Reading a nanobody interface, change by change

The target is a carrier domain-containing protein from Chlorobiaceae: MASLSKDEIREQLLRYLDETFPLFDPEAPDDTPMTEHGVDSLGTTNIVVHLEQRYLIRIDDSEITRANLGSVGALANFLDAKLNA

The starting binder is a nanobody of 121 residues: QVQLVESGGGLVQAGGSLRLSCAASGFTISDDVMRWYRQAPGKEREWVAAINPSGSSTYYADSVKGRFTISRDNAKNTVYLQMNSLKPEDTAVYYCNVALYYGGGGVTAYWGQGTQVTVSA

Computed backbone of the complex, before any changes:
């Protein structure tokens, strides 16, 4: 199975967020807080479930943090580390 | 080149209806989320509605929920906004929007030039 580059990971995240969250702005800076995209705690749960199912990974409760999941950039870094470690 | 062209705007009395169209060219809308925005004079642009690629999920701002319906016809490469029970506060220029993904992490948003909707009391 070919590994995903960080750019490919970012594009997959952008497409998912664009489809799932009606207020998501795919042209916003990558450090834009997810709350500015209209993502609340239920939305964060949806993201976690999506990542676990799409990429066949496990995300522990301790990993559910703003540093890991709080922006597109954070999500991309987190997923890159999970998939390419 | 990618182009979005809105049409169907006009002057209508309160309580009336209009149907807006957004014809896309230069790309096929079938894989893309499509959105409507509006901008009233002196106000910031605000989101109105969104529809997922298949058309199975639709989303609306609270101010239009129950009165407006977004739909798509992928075969005609066109998105629609059916506006019923129009109010003067719906007066705005309405814009169609899409974000396109070109591979390698690139994204570009495209906007139409807009269509004016004016709702008289």
């Amino acid at each position: 199975m070919a590994s995903l580059s960080k750019d490919e990971i970012r594009e997959q995240l952008l497409r998912y967020l664009d489809e799932t969250f009606p207020l998501f702005d795919p042209e916003a800076p990558d450090d834009t807080p997810m709350t500015e995209h209209g993502v609340d705690s239920l939305g964060t749960t949806n993201i976690v479930v999506h990542l676990e199912q799409r990429y066949l990974i496990r995300i522990d409760d301790s990993e559910i943090t703003r540093a890991n999941l709080g922006s597109v950039g954070a999500l991309a870094n987190f997923l890159d580390a999970k998939l390419n470690a | 080149q990618v182009q979005l062209v809105e049409s169907g705007g006009g002057l209508v009395q309160a309580g009336g209806s209009l149907r807006l169209s957004c014809a896309a060219s230069g790309f096929t809308i079938s894989d893309d989320v499509m959105r409507w925005y509006r901008q009233a004079p002196g106000k910031e642009r605000e989101w109105v509605a969104a529809i997922n690629p298949s058309g199975s999920s639709t989303y609306y701002a609270d101010s239009v929920k129950g009165r407006f319906t977004i739909s798509r016809d992928n075969a005609k490469n066109t998105v629609y906004l059916q506006m019923n029970s129009l109010k003067p506060e719906d007066t705005a220029v309405y814009y169609c929007n899409v974000a396109l993904y070109y591979g390698g992490g690139g994204v570009t948003a495209y906007w139409g030039q807009g269509t004016q909707v004016t709702v008289s009391a």

The site on the target combines a helical stretch, carrying Arg10, Glu11, Leu14, Arg15, Asp18 and Glu19, with a loop that runs from Phe21 to Glu27. The nanobody's CDR1 meets it around Asp18, CDR2 and the framework rest near Pro22, and CDR3 reaches across both helix and loop. Residues are numbered sequentially along each chain, without an antibody numbering scheme.

All the structures and outcomes here are computed, and none comes from an experiment. Each step changes the parent, meaning the best binder so far, and is judged against it.

How does Ala99→Gly stack up against the starting design on binding? It is predicted to fall far behind. In the parent, this CDR3 alanine rests against the target's Pro26, while the variant cannot be placed reliably on the target. Glycine removes a methyl group and loosens the backbone, and either effect could explain the loss. Alanine stays.

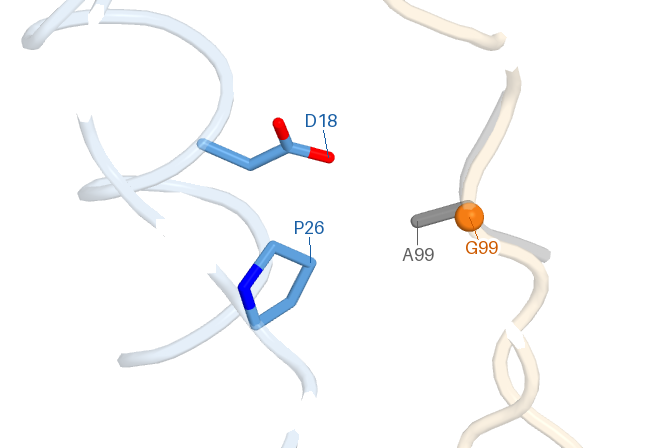
Ala99→Gly is overlaid on the parent's pose, with the old side chain in gray, the new residue in orange and the target's Asp18 and Pro26 in blue. Here and below, any dashes link polar atoms that lie close in one sampled model; the text goes by what most predictions agree on, which may be fewer bonds.

What does Tyr101→Arg do to the bound state? The modelled complex is greatly destabilised. The CDR3 tyrosine lies against the target's Glu11, Leu14, Arg15 and Asp18, with a hydrogen bond to Asp18 and a backbone hydrogen bond to Arg15. Arginine yields no dependable arrangement and is dropped. Despite the nearby acids, a positive charge may be a poor neighbour for Leu14 and Arg15.

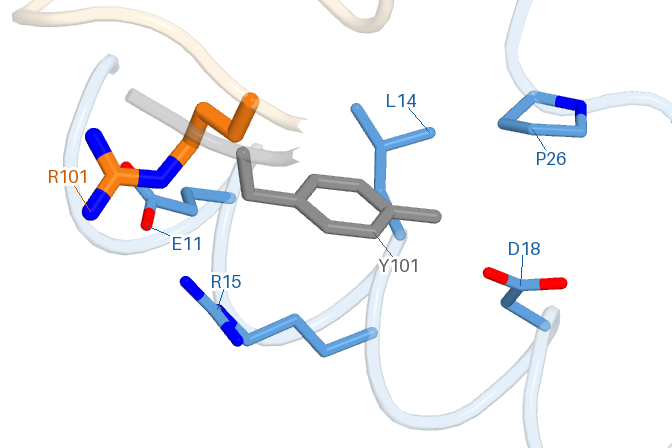
Tyr101→Arg is overlaid on the parent's pose beside the target's Glu11, Leu14, Arg15, Asp18 and Pro26.

Does Val33→Asn improve binding, or is it a liability? It is predicted to be a serious liability. Valine in CDR1 fits against the target's Asp18 and Glu19, and with asparagine the binding geometry becomes uncertain. A polar amide looks natural beside two acids, but acidic residues also have carbon atoms to lean on, which may be what suits valine. The parent stands.

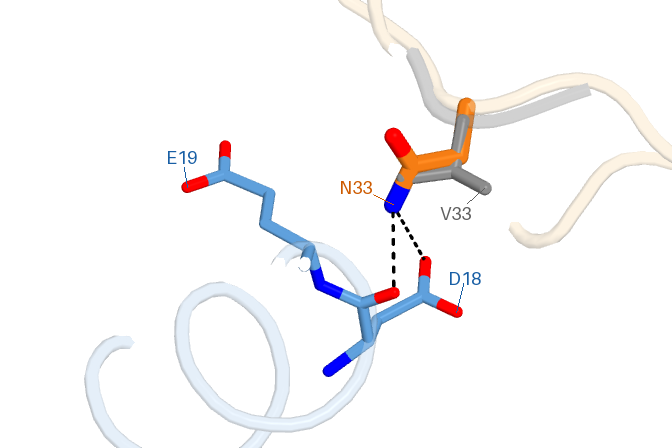
Val33→Asn is shown with the target's Asp18 and Glu19.

Where does Val33→Phe stand relative to the parent? Its predicted binding is far weaker. No trustworthy pose shows what replaces valine's contacts with the target's Asp18 and Glu19. Phenylalanine keeps the position nonpolar while adding a large ring, so the result suggests that size and shape matter here too. Valine is retained.

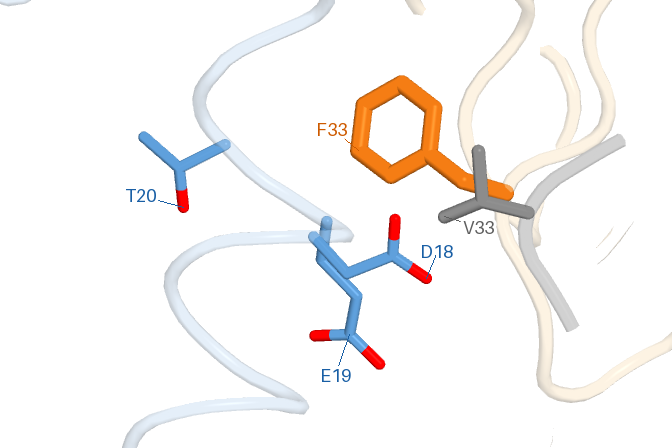
Val33→Phe is shown with the target's Asp18, Glu19 and Thr20.

How would you describe the effect of Gly103→Asp on the complex? It is strongly destabilising in the prediction. This CDR3 glycine makes a backbone hydrogen bond to the target's Glu11, whereas the variant has no well-defined placement. Bringing one carboxylate close to another plausibly causes repulsion, and the change is set aside.

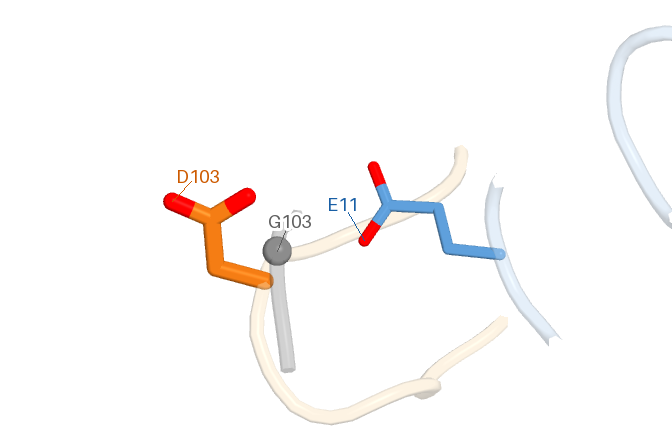
Gly103→Asp is overlaid on the parent's pose near the target's Glu11.

Is Val33→Asn + Ala109→Arg a help or a hindrance? The pair is predicted to hinder binding severely. In the parent, Val33 touches the target's Asp18 and Glu19, while Ala109 in CDR3 lies against the target's Glu27 and forms a backbone hydrogen bond with it. The variant's contacts are too uncertain to read. Asparagine was already damaging alone, so this rejected pair says little about arginine.

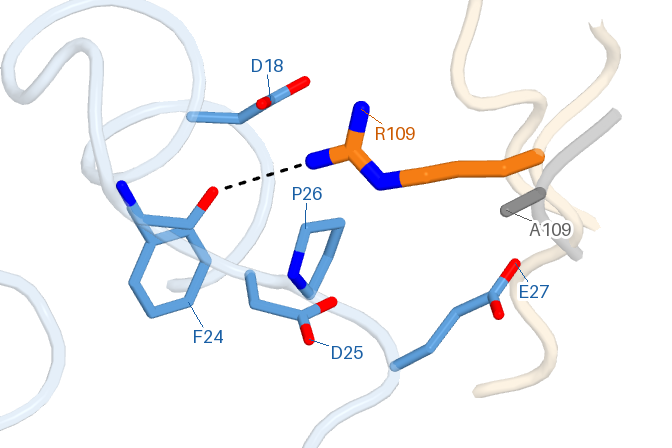
Ala109→Arg is shown with the target's Asp18, Phe24, Asp25, Pro26 and Glu27.

How does Ala99→Trp + Ala109→Trp compare with the parent? It trails by a wide margin in computed binding. The two alanines sit against the target's Pro26 and Glu27, and no convincing complex emerges with tryptophans in their place. Two bulky rings probably crowd the target's loop, though the step cannot separate their effects. Neither is kept.

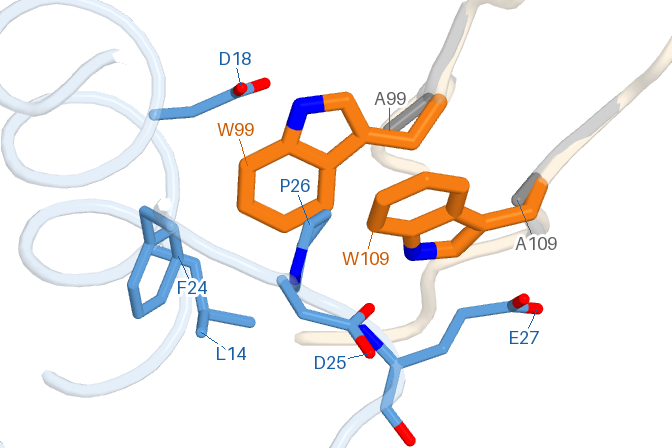
Ala99→Trp + Ala109→Trp is overlaid on the parent's pose with the target's Leu14, Asp18 and Phe24 through Glu27.

What happens to the bound state with Gly103→Pro + Gly105→Met? It is predicted to become much less stable. Both glycines form backbone hydrogen bonds with the target's Glu11, and Gly105 also bonds to the target's Arg10. The variant's position is unresolved. Proline restricts the backbone and lacks an amide hydrogen, while methionine adds bulk, so either might disturb this part of CDR3. The parent carries on unchanged.

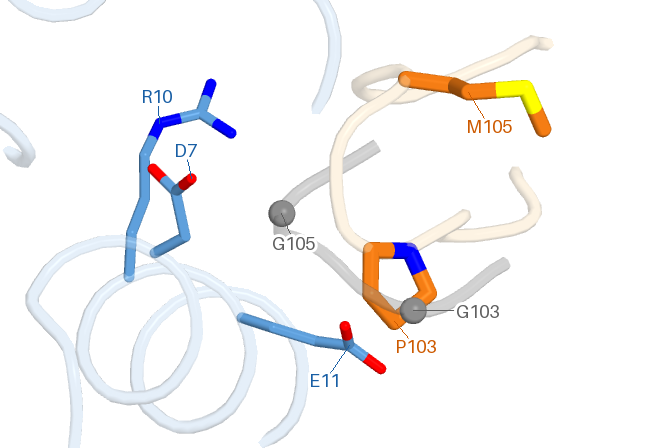
Gly103→Pro + Gly105→Met is overlaid on the parent's pose near the target's Asp7, Arg10 and Glu11.

Does Tyr101→Ile strengthen binding or weaken it? It strengthens predicted binding, and this variant becomes the parent. Isoleucine still lies against the target's Leu14, Arg15 and Asp18 and keeps the backbone hydrogen bond to Arg15. It gives up tyrosine's contact with Glu11 and hydrogen bond to Asp18. Elsewhere, the binder's Val107 gains contact with the target's Glu27, while its Gly103 and Gly105 lose their backbone bonds to Glu11.

A design can therefore advance while shedding hydrogen bonds. Taken with the arginine result, this suggests that position 101 mainly needs a nonpolar side chain that fits the helix near the target's Leu14.

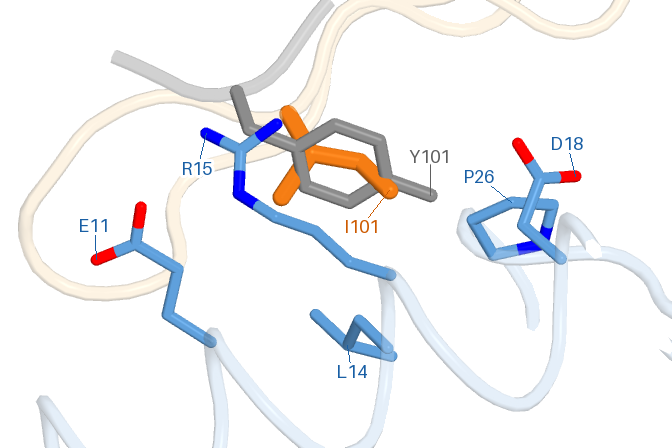
Tyr101→Ile is shown with the target's Glu11, Leu14, Arg15, Asp18 and Pro26.

How does Ala50→His measure up to this new parent? It comes out far behind on predicted binding. The CDR2 alanine only grazes the target's Pro22, and the histidine variant cannot be positioned with confidence. A light contact need not mean spare room, and the ring may crowd a spot where the binder's Trp47 and Tyr59 already meet Pro22. Alanine remains.

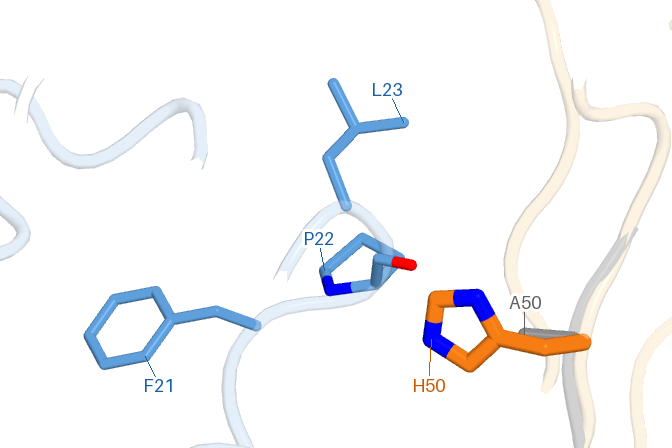
Ala50→His is overlaid on the parent's pose beside the target's Phe21, Pro22 and Leu23.

How does the bound state respond to Val33→Lys? The modelled complex is destabilised, though less drastically than with the earlier replacements of this valine. Lysine keeps contact with the target's Asp18, forms a salt bridge to it and hydrogen bonds to the backbone of Asp18 and Phe21, but no longer rests on Glu19. Meanwhile, the binder's Arg35 loses its hydrogen bonds to the target backbone at Asp18, Phe21 and Pro22.

Lysine appears to compete for partners that its neighbour already holds, a reminder to weigh new bonds against those they displace. The parent keeps valine.

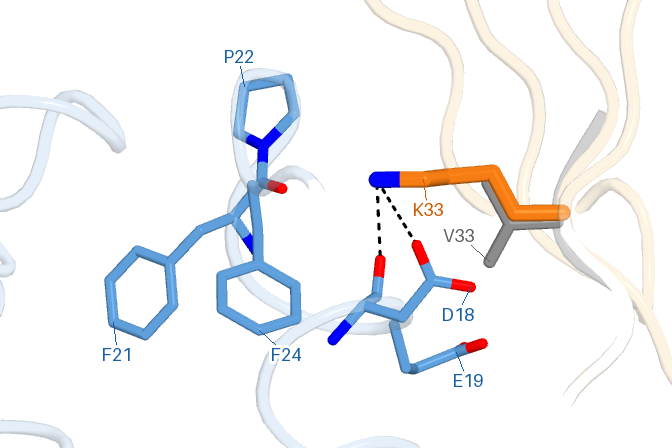
Val33→Lys is shown with the target's Asp18, Glu19, Phe21, Pro22 and Phe24.

Is Pro53→Tyr + Gly106→Pro an asset or a liability? It is a major liability for computed binding. Pro53 in CDR2 leans on the target's Glu19, and Gly106 in CDR3 just brushes the target's Arg10. With no reliable structure for the variant, the contacts do not explain the loss. Removing one proline and introducing another could reshape either loop, and both changes are discarded.

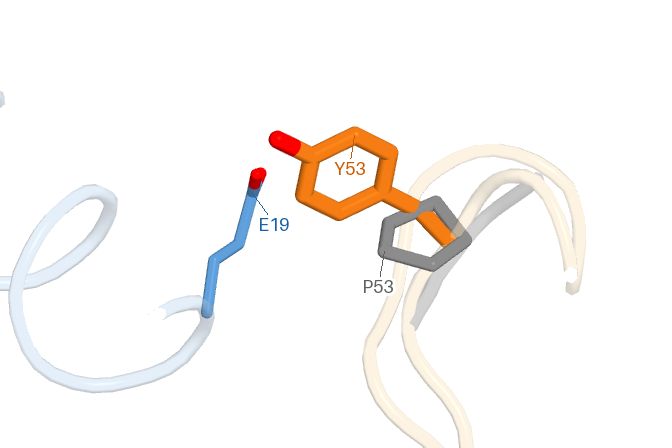
Pro53→Tyr is overlaid on the parent's pose next to the target's Glu19.

How does Arg35→Trp + Val107→Gly fare against the parent? It is expected to bind far less well and is not carried forward. Arg35 in CDR1 forms a salt bridge with the target's Asp18 alongside its bonds to the target backbone, and Val107 covers the target's Pro26 and Glu27. The variant has no credible pose. Tryptophan cannot reproduce that charged network and glycine has no side chain to pack, so either change could be responsible.

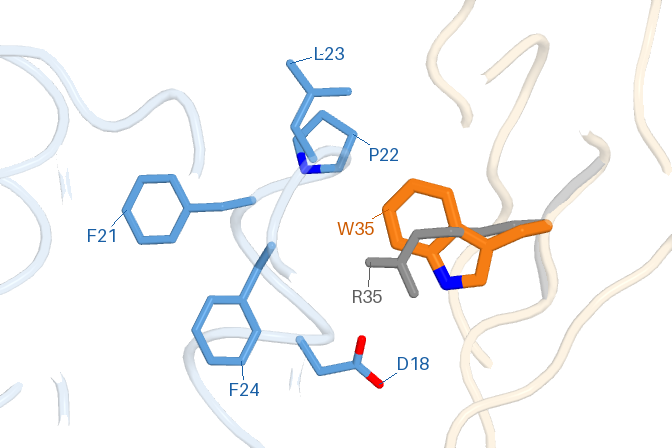
Arg35→Trp is overlaid on the parent's pose with the target's Asp18 and Phe21 through Phe24.

What is the impact of Gly104→Met on the complex? The predicted bound state is sharply destabilised. The glycine makes a backbone hydrogen bond to the target's Glu11, and with methionine the interface is no longer well determined. CDR3 may need glycine's flexibility or small size to approach the helix here. Glycine stays.

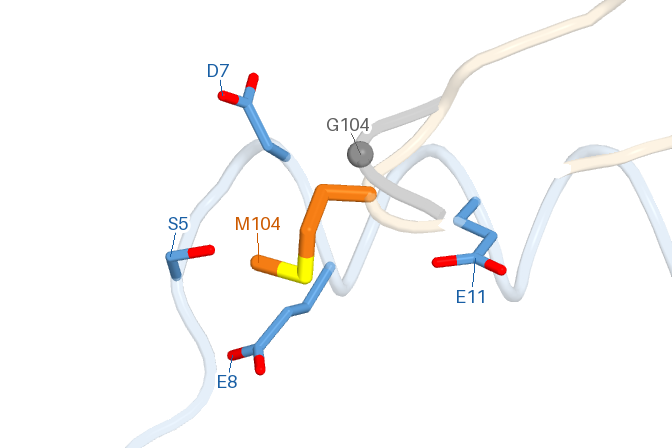
Gly104→Met is shown with the target's Ser5, Asp7, Glu8 and Glu11.

Does Gly103→Thr + Ala109→Ser help binding or hurt it? It helps predicted binding, and both changes join Ile101 in the parent. Serine preserves alanine's packing and backbone hydrogen bond with the target's Glu27 and adds a further hydrogen bond to that residue. Threonine, like the glycine it replaces, only skims the target's Glu11 and Arg15. A small hydroxyl group that adds a bond without displacing others is a plausible explanation, but neither change is tested alone, so the gain belongs to the pair.

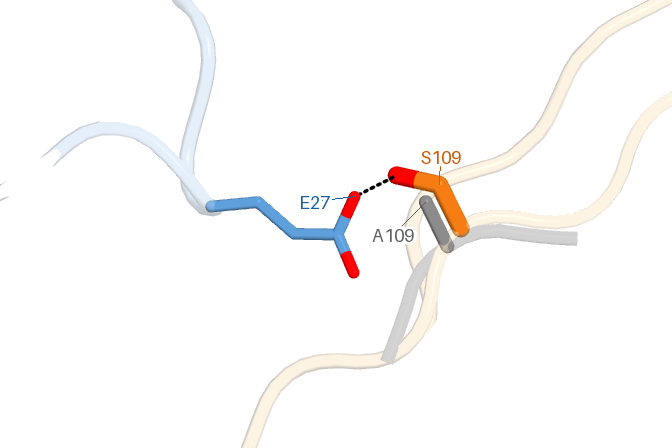
Ala109→Ser is shown with the target's Glu27.

Where does Val33→Asn + Ser109→Arg land relative to that parent? It lands far behind in predicted binding. Asparagine keeps contact with the target's Asp18 and Glu19 and adds hydrogen bonds to the side chain and backbone of Asp18. Arginine forms a salt bridge with the target's Asp25 and retains the packing and backbone bond at Glu27, but loses serine's extra hydrogen bond.

These contacts look attractive and hardly account for so large a drop. Asparagine was harmful alone in the starting design, which makes it a suspect, but arginine's share is unknown. Neither is adopted.

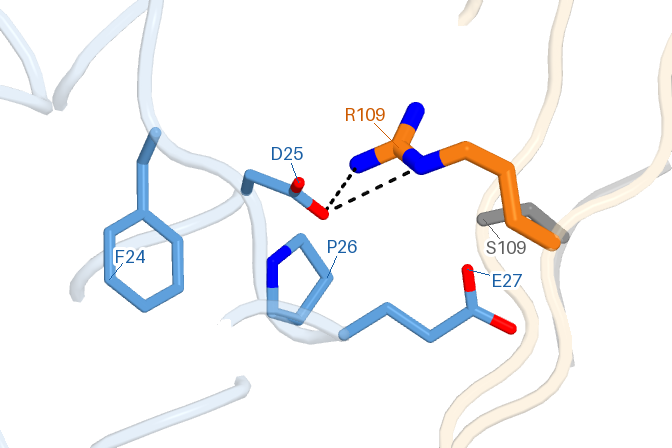
Ser109→Arg is shown with the target's Phe24, Asp25, Pro26 and Glu27.

How would you characterise the effect of Gly105→Gln + Ser109→Leu on the bound state? The computed complex is heavily destabilised, so the parent holds. Gly105 makes a backbone hydrogen bond to the target's Arg10 and Ser109 bonds to the target's Glu27, but the variant's contacts cannot be established. Glutamine may hinder the loop's close approach, and leucine trades a hydroxyl for nonpolar bulk. The step does not distinguish between these possibilities.

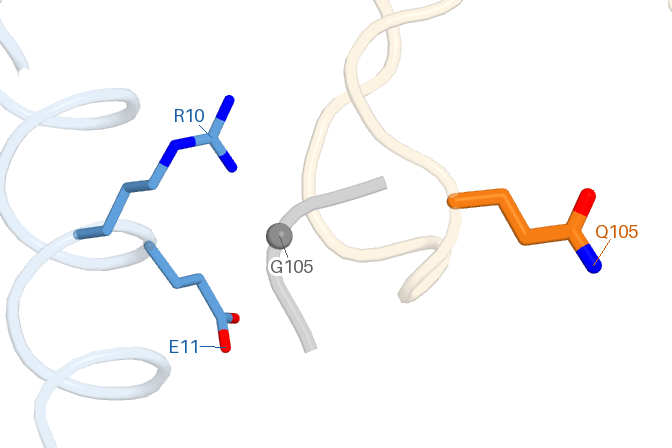
Gly105→Gln is overlaid on the parent's pose near the target's Arg10 and Glu11.

The best design overall carries Tyr101→Ile + Gly103→Thr + Ala109→Ser. It is predicted to bind far better than the starting nanobody, although confidence in its modelled interface is only moderate.

Its sequence is: QVQLVESGGGLVQAGGSLRLSCAASGFTISDDVMRWYRQAPGKEREWVAAINPSGSSTYYADSVKGRFTISRDNAKNTVYLQMNSLKPEDTAVYYCNVALIYTGGGVTSYWGQGTQVTVSA

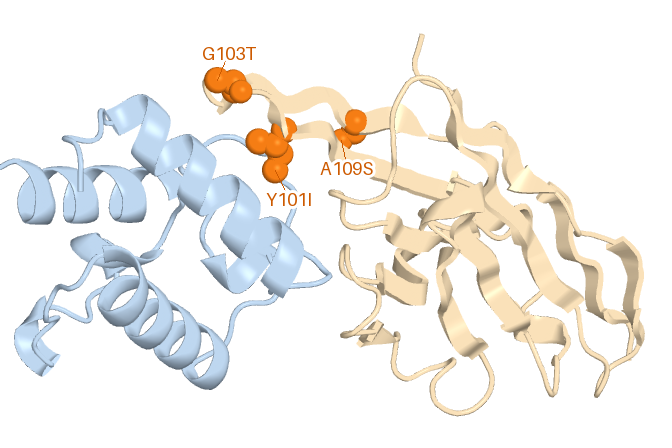
The whole final complex shows the target in pale blue and the binder in pale orange, with the side chains of binder residues Ile101, Thr103 and Ser109 as orange spheres.

What, then, does this target want from a binder? At the centre of the site, the predictions favor Arg35 bonded to the target's Asp18 and the backbone around it, with a compact, nonpolar Val33 alongside. The binder's Trp47, Tyr59 and Pro53 supply ring surfaces against the target's Pro22, Leu23 and Glu19, though no step isolates their contributions.

In CDR3, they favor a branched, nonpolar Ile101 against the helix, and Ala99 and Val107 against the target's Pro26. Glycines at 104 and 105 offer backbone bonds to the target's Glu11 and Arg10. A small, polar Ser109 at the target's Glu27 is favored in combination with Thr103.

The predictions argue against asparagine, phenylalanine or lysine at binder position 33, histidine at 50, glycine at 99, arginine at 101, aspartate at 103 and methionine at 104. Large side chains at 105 and 109 also fare poorly, though they appear only in paired changes. Overall, the modelled interface favors side chains that fit closely, and extra polar bonds that leave the existing network intact.